The target is a glycosyl hydrolase family 32 N-terminal domain-containing protein from Candidatus Gallibacteroides avistercoris, possibly one domain of it: MFKHGDWYYMFYIGFENVDLARIGVARSRDGITNWERFPANPIISPDKDQWDASACYKPFVIYDTKEKKWRLWYNGRNGSFEQIGLAIYNGEDLGFPK

The starting design is a 94-residue minibinder: SLLAELEASGGRTAILSIRAVKKGGPIILKYALVNVNLDEKATVRRQLRLRKADKAGFDRFVAEVNDEENAELFAETRREFDAIIAYLERKLAQ

Co-folded model of the target and the binder:
């Protein structure tokens, strides 16, 4: 759980099966109640033919105040090969409806 | 910066791969380090071809999404592509 601005953010893993992890996000004003799931979840999905084609998981997020960007490190797997990648979003609220 | 890490490697076997995606949500830039042997000129040539193709794909993505709100992000990202390509061109010339 990560606090930024007026919101608490939770990055979580959703599975369709044992091998299909994706990363979603939800936010709450108080970090306890009324969690709002991002309408376009999963925010990070495997991409066909890429290094993360089989699964995306183990999110670690920060907001970089100097560069004003969200940085999310995550594991990507393609078949049996796993590596760490970085996802960057340039916006304050990750694109949630206002 | 990721570009500073690449140059500081001094020819270590890692290079940045950058790709932009949008699947109904925000625009996301995905970065990964590609482990390769940059002491082999054939490998440098292949990486140069691949990173140029990535940049071309990025330029098509930018044109398709038509997103003025992210124009500064796109310009910064294009400079990152250019720096990676220039680095590979310098390695090939050595």
């Amino acid at each position: 759980m990560f606090k930024h601005g007026d919101w608490y953010y939770m990055f979580y893993i959703g599975f369709e099966n044992v091998d299909l992890a994706r990363i979603g996000v939800a936010r709450s004003r108080d970090g306890i109640t009324n969690w709002e799931r991002f309408p376009a979840n999963p925010i990070i999905s495997p991409d066909k033919d890429q290094w993360d084609a089989s699964a995306c998981y183990k999110p670690f997020v920060i907001y970089d105040t100097k560069e004003k960007k969200w940085r999310l490190w995550y594991n990507g797997r393609n078949g049996s090969f796993e590596q760490i990648g970085l996802a960057i979003y340039n916006g304050e609220d990750l694109g949630f409806p206002k | 910066s990721l570009l500073a890490e690449l140059e500081a490697s001094g020819g270590r076997t890692a290079i940045l791969s950058i790709r932009a995606v949008k699947k109904g949500g925000p625009i996301i830039l995905k970065y990964a380090l590609v482990n390769v042997n940059l002491d082999e000129k054939a490998t440098v040539r292949r990486q140069l071809r691949l990173r140029k193709a990535d940049k071309a794909g990025f330029d098509r993505f930018v044109a398709e999404v038509n997103d003025e709100e992210n124009a500064e992000l796109f310009a910064e990202t294009r400079r990152e592509f250019d720096a990676i390509i220039a680095y590979l061109e310098r390695k090939l010339a050595q």

The binder's second strand pairs with the target strand running from Gln83 to Tyr89. Nearby, target loops present the hydrophobic Phe38, Ile44 and Trp51 and the acidic Asp47 and Asp52. All structures and outcomes here are model predictions, and none has been tested experimentally. Each step is compared with the working design, the best one so far.

Problem: Does Lys30→Met, in the binder's second strand, strengthen, weaken or preserve binding?

Solution: It weakens it greatly, by this estimate. Lysine forms salt bridges with target Asp47 and Asp52 and a hydrogen bond to the backbone of Ser45. Methionine's neutral side chain can do neither, which probably explains why the variant has no reliable placement. Lys30 stays.

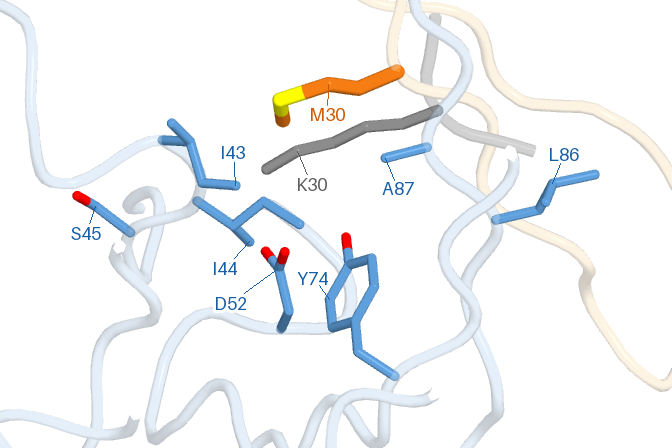
Lys30→Met near target Ile44, Ser45 and Asp52, with the old side chain gray, the new one orange and target residues blue. The close-ups each come from a single predicted structure, whose polar contacts are dashed; the text follows the consensus of the predictions, so the two can differ.

Problem: What is the expected affinity change for the binder's Leu29→Phe variant?

Solution: None to speak of, so leucine remains. Either residue hydrogen-bonds backbone to backbone with target Ile88. This strand position seems to work through its main chain, leaving a ring little to add.

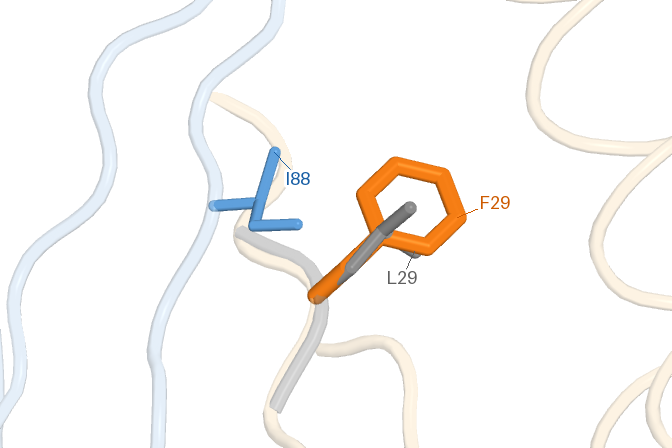
Leu29→Phe beside target Ile88.

Problem: Which direction does predicted affinity move with Glu76→Ala, in the binder's third helix?

Solution: It stays about where it is. Alanine gives up a salt bridge with target Lys69 but also removes a negative charge close to target Glu67, and the effects may cancel. The change is not kept.

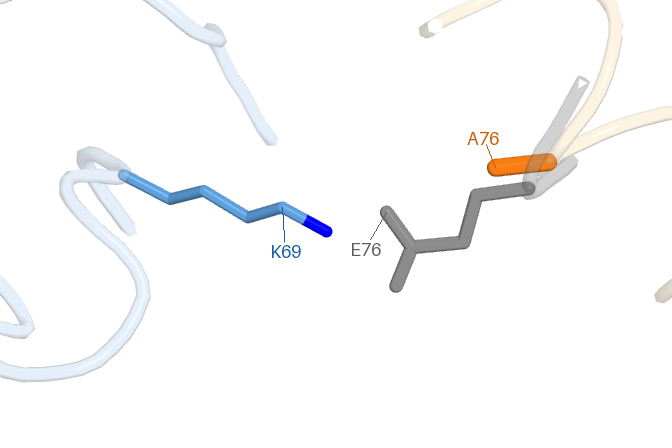
Glu76→Ala beside target Lys69.

Problem: Imagine the working design with only Tyr31→Pro. How would its affinity compare?

Solution: Far lower, the model predicts. Tyr31 sits in the paired strand, bonding to the backbone of target Leu86 and resting against Ile88. Proline lacks an amide hydrogen and distorts strands, so it probably breaks the pairing. No dependable complex emerges, and the change is dropped.

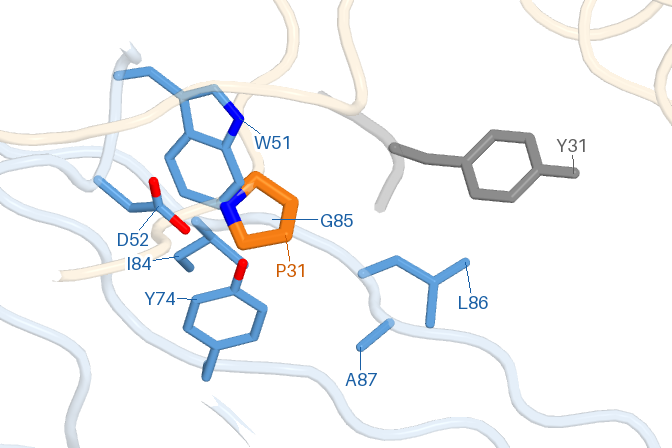
Tyr31→Pro overlaid on the earlier pose, near target Gly85, Leu86 and Ala87.

Problem: Do Ile27→Met and Lys30→Arg together strengthen, weaken or preserve binding?

Solution: They weaken it sharply, by this estimate, and neither is kept. Binder Ile27 only grazes target Ile88 and Tyr89, whereas Lys30 engages both aspartates. The variant cannot be placed with confidence. Arginine keeps the charge, but its broader tip may fit poorly, although the two changes cannot be separated here.

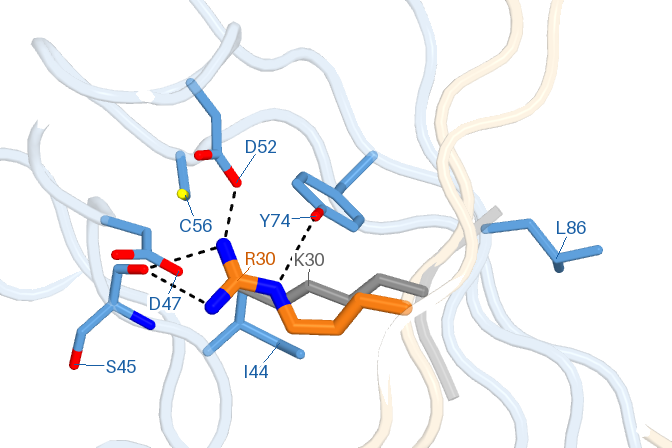
Lys30→Arg among target Ser45, Asp47 and Asp52.

Problem: What affinity change is expected for Ile27→Met with Tyr31→Trp?

Solution: A decrease, so the working design stands. Tyrosine's contacts with target Leu86 and Ile88 give way to an uncertain binding arrangement. The larger indole may be hard to accommodate there, but binder Met27 could also contribute.

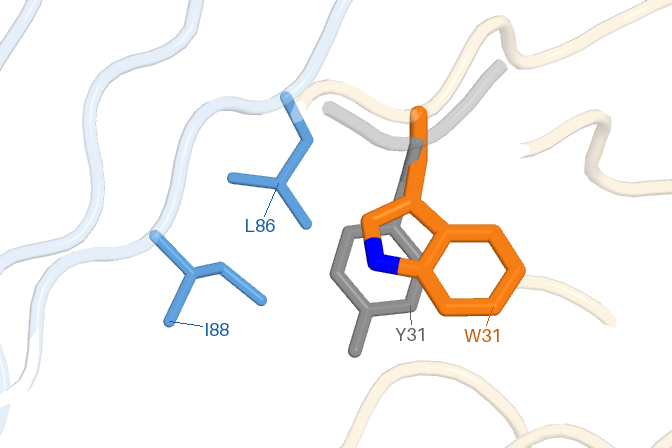
Tyr31→Trp beside target Leu86 and Ile88.

Problem: Which way does modelled affinity move with Tyr31→Glu?

Solution: Essentially nowhere, and tyrosine stays. Glutamate keeps the backbone bond to target Leu86 and still leans on Ile88, presumably through its methylene groups. An aromatic ring appears unnecessary at this position.

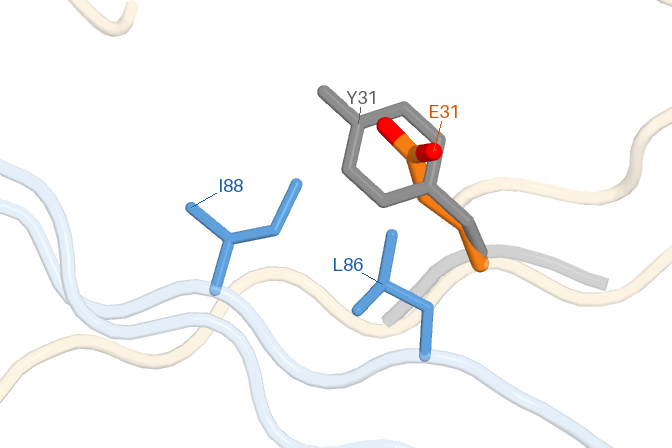
Tyr31→Glu beside target Leu86 and Ile88.

Problem: Suppose the binder differs only by Glu76→Tyr. How would its affinity compare?

Solution: Lower than the working design's, by prediction. Tyrosine trades the salt bridge with target Lys69 for packing against Lys69 and Ile88 and a hydrogen bond to Arg71. These contacts do not explain the decline, especially as alanine loses the same bridge harmlessly. Glu76 remains.

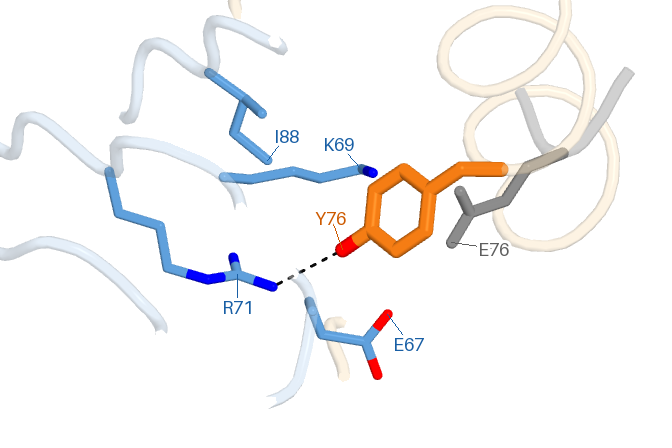
Glu76→Tyr among target Glu67, Lys69, Arg71 and Ile88.

Problem: Is Tyr31→Ile likely to strengthen, weaken or preserve binding?

Solution: It strengthens it, by this estimate, and joins the working design. Isoleucine retains the backbone bond and packs against target Leu86 as well as Ile88. Its branched hydrocarbon side chain favors strand geometry and plausibly fits well between these two aliphatic residues.

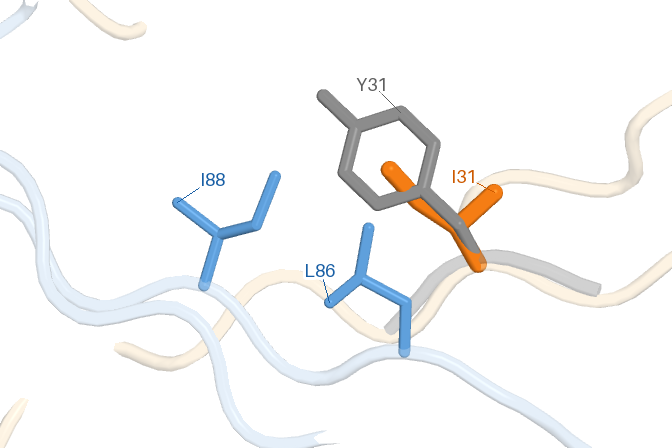
Tyr31→Ile beside target Leu86 and Ile88.

Problem: What is the expected affinity change for Ile31→Thr?

Solution: A large decrease, so Ile31 stays. The backbone bond survives, but side-chain packing against target Leu86 and Ile88 disappears. Threonine is also branched and suits strands, which suggests that strand preference is insufficient without enough nonpolar surface to reach the target.

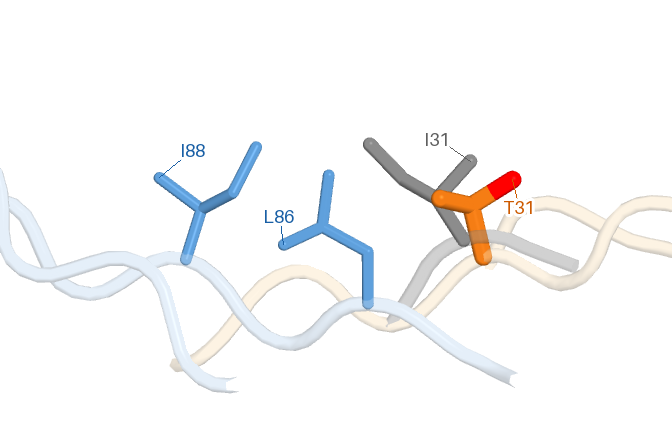
Ile31→Thr beside target Leu86 and Ile88.

Problem: Which direction does predicted affinity move with Leu16→Asp and Pro26→Ile?

Solution: Upward, and both are carried forward. In the binder's first strand, Asp16 hydrogen-bonds to target Gln83, where leucine has no lasting contact. In the second, Ile26 keeps proline's contacts with target Phe38 and Tyr89 and also reaches Leu94. The new polar bond, the fuller hydrophobic cover or both could be responsible.

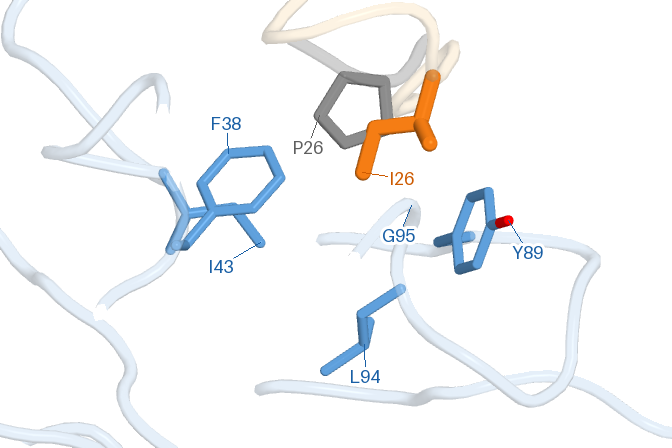
Pro26→Ile among target Phe38, Ile43, Tyr89 and Leu94.

Problem: Imagine this working design with only Ile26→Ser. How would its affinity compare?

Solution: Lower, according to the model. Serine touches and hydrogen-bonds to target Tyr89 but loses Phe38 and Leu94. A small polar group seems a poor substitute for hydrocarbon against this patch, and Ile26 is retained.

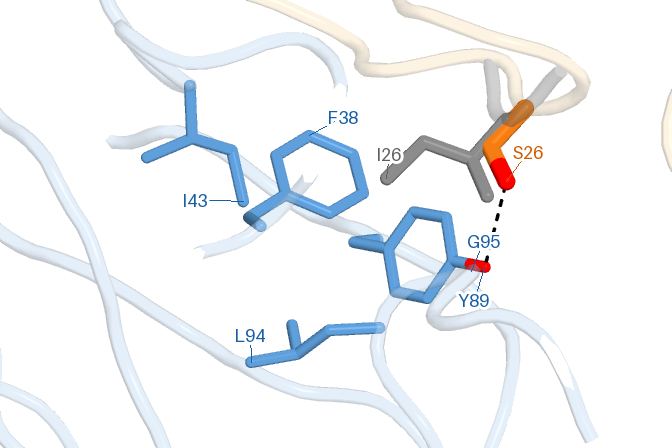
Ile26→Ser among target Phe38, Tyr89 and Leu94.

Problem: Does Ile31→Tyr now strengthen, weaken or preserve binding?

Solution: It weakens it, by this estimate, in agreement with the earlier comparison. Here tyrosine keeps the backbone bond and touches both target Leu86 and Ile88, just as isoleucine does, so its contacts alone do not explain the difference. Ile31 stays.

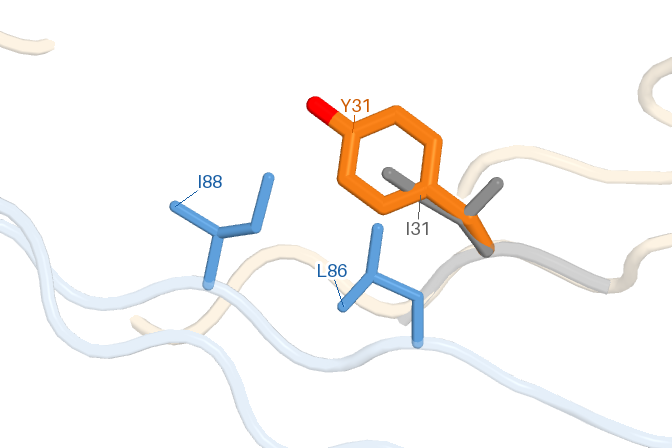
Ile31→Tyr beside target Leu86 and Ile88.

Problem: What affinity change is expected for Ala32→Gly with Leu33→Met, both in the binder's second strand?

Solution: A decrease, and the pair is set aside. Alanine sits against target Trp51, which glycine only brushes. Methionine preserves leucine's backbone bonds to target Gln83 and Ile84 and its packing against Ile84. Glycine's lost methyl and added flexibility are the likelier cause, though this step does not isolate them.

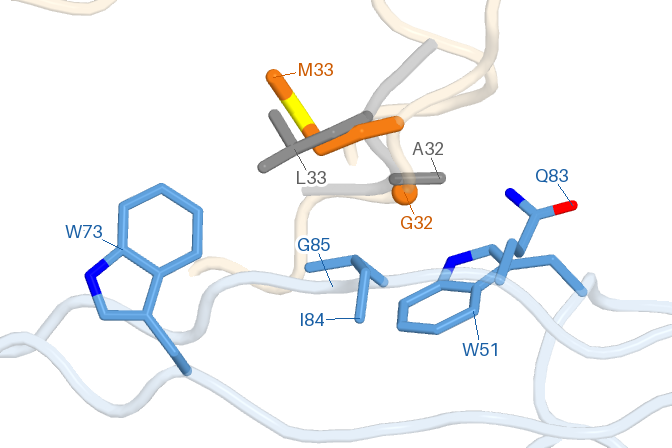
Ala32→Gly and Leu33→Met near target Trp51, Gln83 and Ile84.

Problem: Which way does computed affinity move with Arg19→Ala and Lys30→Glu?

Solution: Steeply downward, so neither is adopted. Arg19, in the binder's first strand, forms a salt bridge with target Asp47, while Lys30 pairs with Asp47 and Asp52. The variant has no convincing bound position. Removing both positive charges and adding a negative one probably turns attraction to this loop into repulsion.

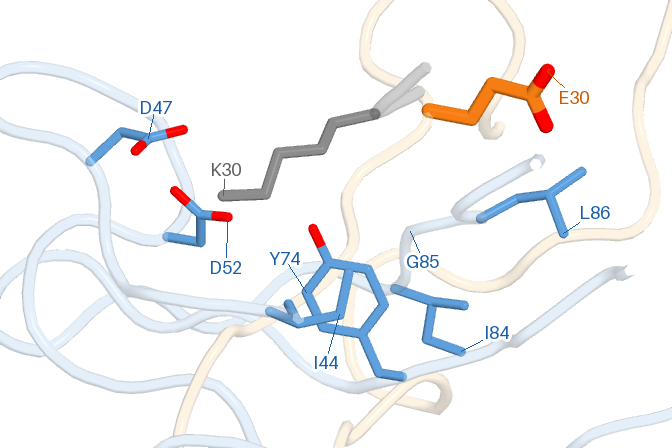
Lys30→Glu overlaid on the earlier pose, near target Ile44, Asp47 and Asp52.

Problem: Suppose the binder carries Ala32→Val and Glu76→Ala. How would its affinity compare?

Solution: Far lower, by prediction, and both are dropped. The variant cannot be docked reliably. Binder Glu76 now hardly reaches target Lys69 and Asn90, and alanine there makes little difference in the starting design. Suspicion therefore falls on valine, which may crowd target Trp51 where alanine fits.

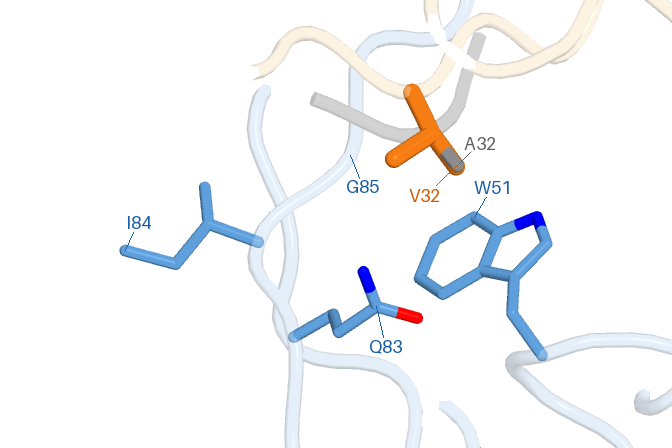
Ala32→Val near target Trp51, Gln83, Ile84 and Gly85.

Problem: Does Glu5→Gln, in the binder's first helix, strengthen, weaken or preserve binding?

Solution: It preserves it, by this estimate. A salt bridge with target Arg71 becomes a hydrogen bond to the same residue, suggesting that the charge is dispensable. The working design keeps Glu5.

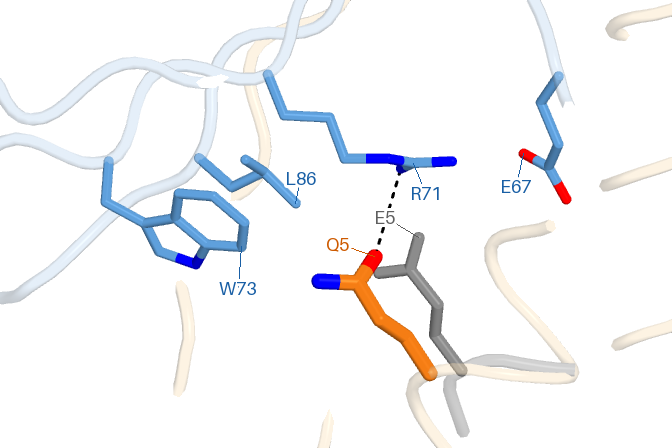
Glu5→Gln near target Glu67, Arg71, Trp73 and Leu86.

Problem: What is the expected affinity change for Ala4→Ser, Glu5→Leu, Arg19→His and Leu33→Met together?

Solution: An increase, and all four enter the working design. Leu5 exchanges the salt bridge with target Arg71 for packing against Leu86, possibly extending the hydrophobic contact made by binder Ile31. His19 replaces arginine's salt bridge with hydrogen bonds to target Asp47 and Gln50. Met33 keeps the backbone bonds but loses packing against target Ile84, and position 4 has no steady contact either way. No single change can take the credit.

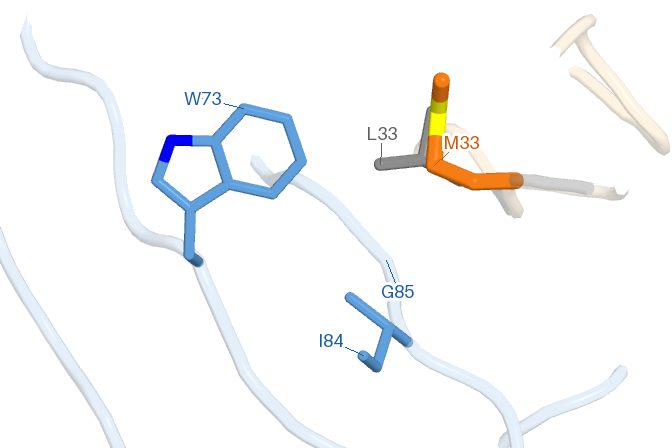
Leu33→Met near target Trp73, Ile84 and Gly85.

Problem: Which direction does predicted affinity move with Ser1→Arg, Leu5→Phe, Leu29→Gly and Leu73→Tyr?

Solution: Far downward, and none is kept. In the working design, Ser1 makes a backbone hydrogen bond to target Glu67, Leu5 touches Leu86, Leu29 pairs with Ile88, and Leu73 in the third helix rests on Asn90. The variant's placement is too uncertain to assign new contacts. Glycine may loosen the strand, or the larger side chains may crowd the interface.

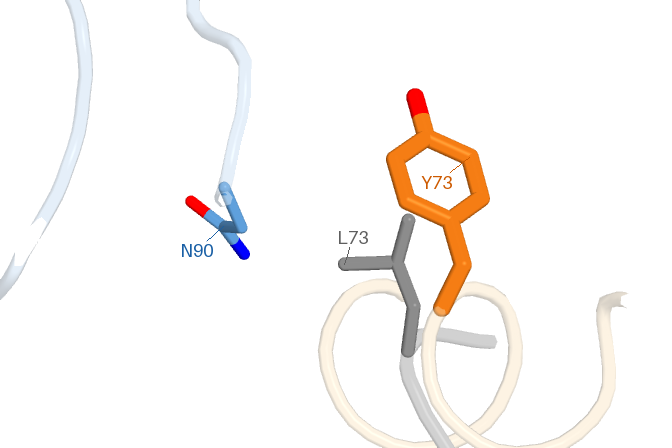
Leu73→Tyr overlaid on the earlier pose, beside target Asn90.

The best design overall carries Ala4→Ser, Glu5→Leu, Leu16→Asp, Arg19→His, Pro26→Ile, Tyr31→Ile and Leu33→Met. It has a confidently modelled interface and is predicted to bind far better than the starting design.

Its sequence is: SLLSLLEASGGRTAIDSIHAVKKGGIIILKIAMVNVNLDEKATVRRQLRLRKADKAGFDRFVAEVNDEENAELFAETRREFDAIIAYLERKLAQ

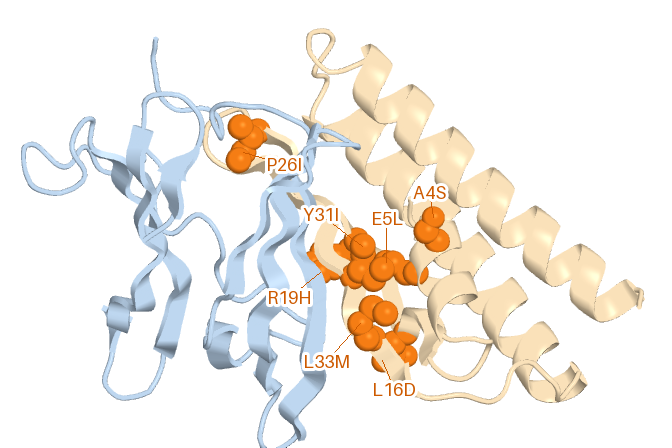
The final complex, with the target pale blue, the binder pale orange and side chains that differ from the start as orange spheres.

The predictions favor a binder strand whose positions 29, 31 and 33 pair with the backbone of target Ile88, Leu86 and Ile84. Along that strand they favor lysine at 30 for target Asp47 and Asp52, isoleucine at 31 against Leu86 and Ile88, and a hydrophobic residue such as isoleucine at 26 against Tyr89 and Leu94. Alanine appears to suit position 32 beside target Trp51. Binder Ile28, never varied, covers target Ile44 and Ala87.

Around the strand, the favored design places Leu5 on target Leu86 and uses Asp16 and His19 for hydrogen bonds, although these are supported only as parts of combined changes. The predictions argue against losing the positive charge at binder position 30, against proline or threonine at 31, serine at 26 and tyrosine at 76. With less certainty, because other changes accompany them, they also disfavor arginine at 30, tryptophan at 31, valine at 32 and glycine within the paired strand.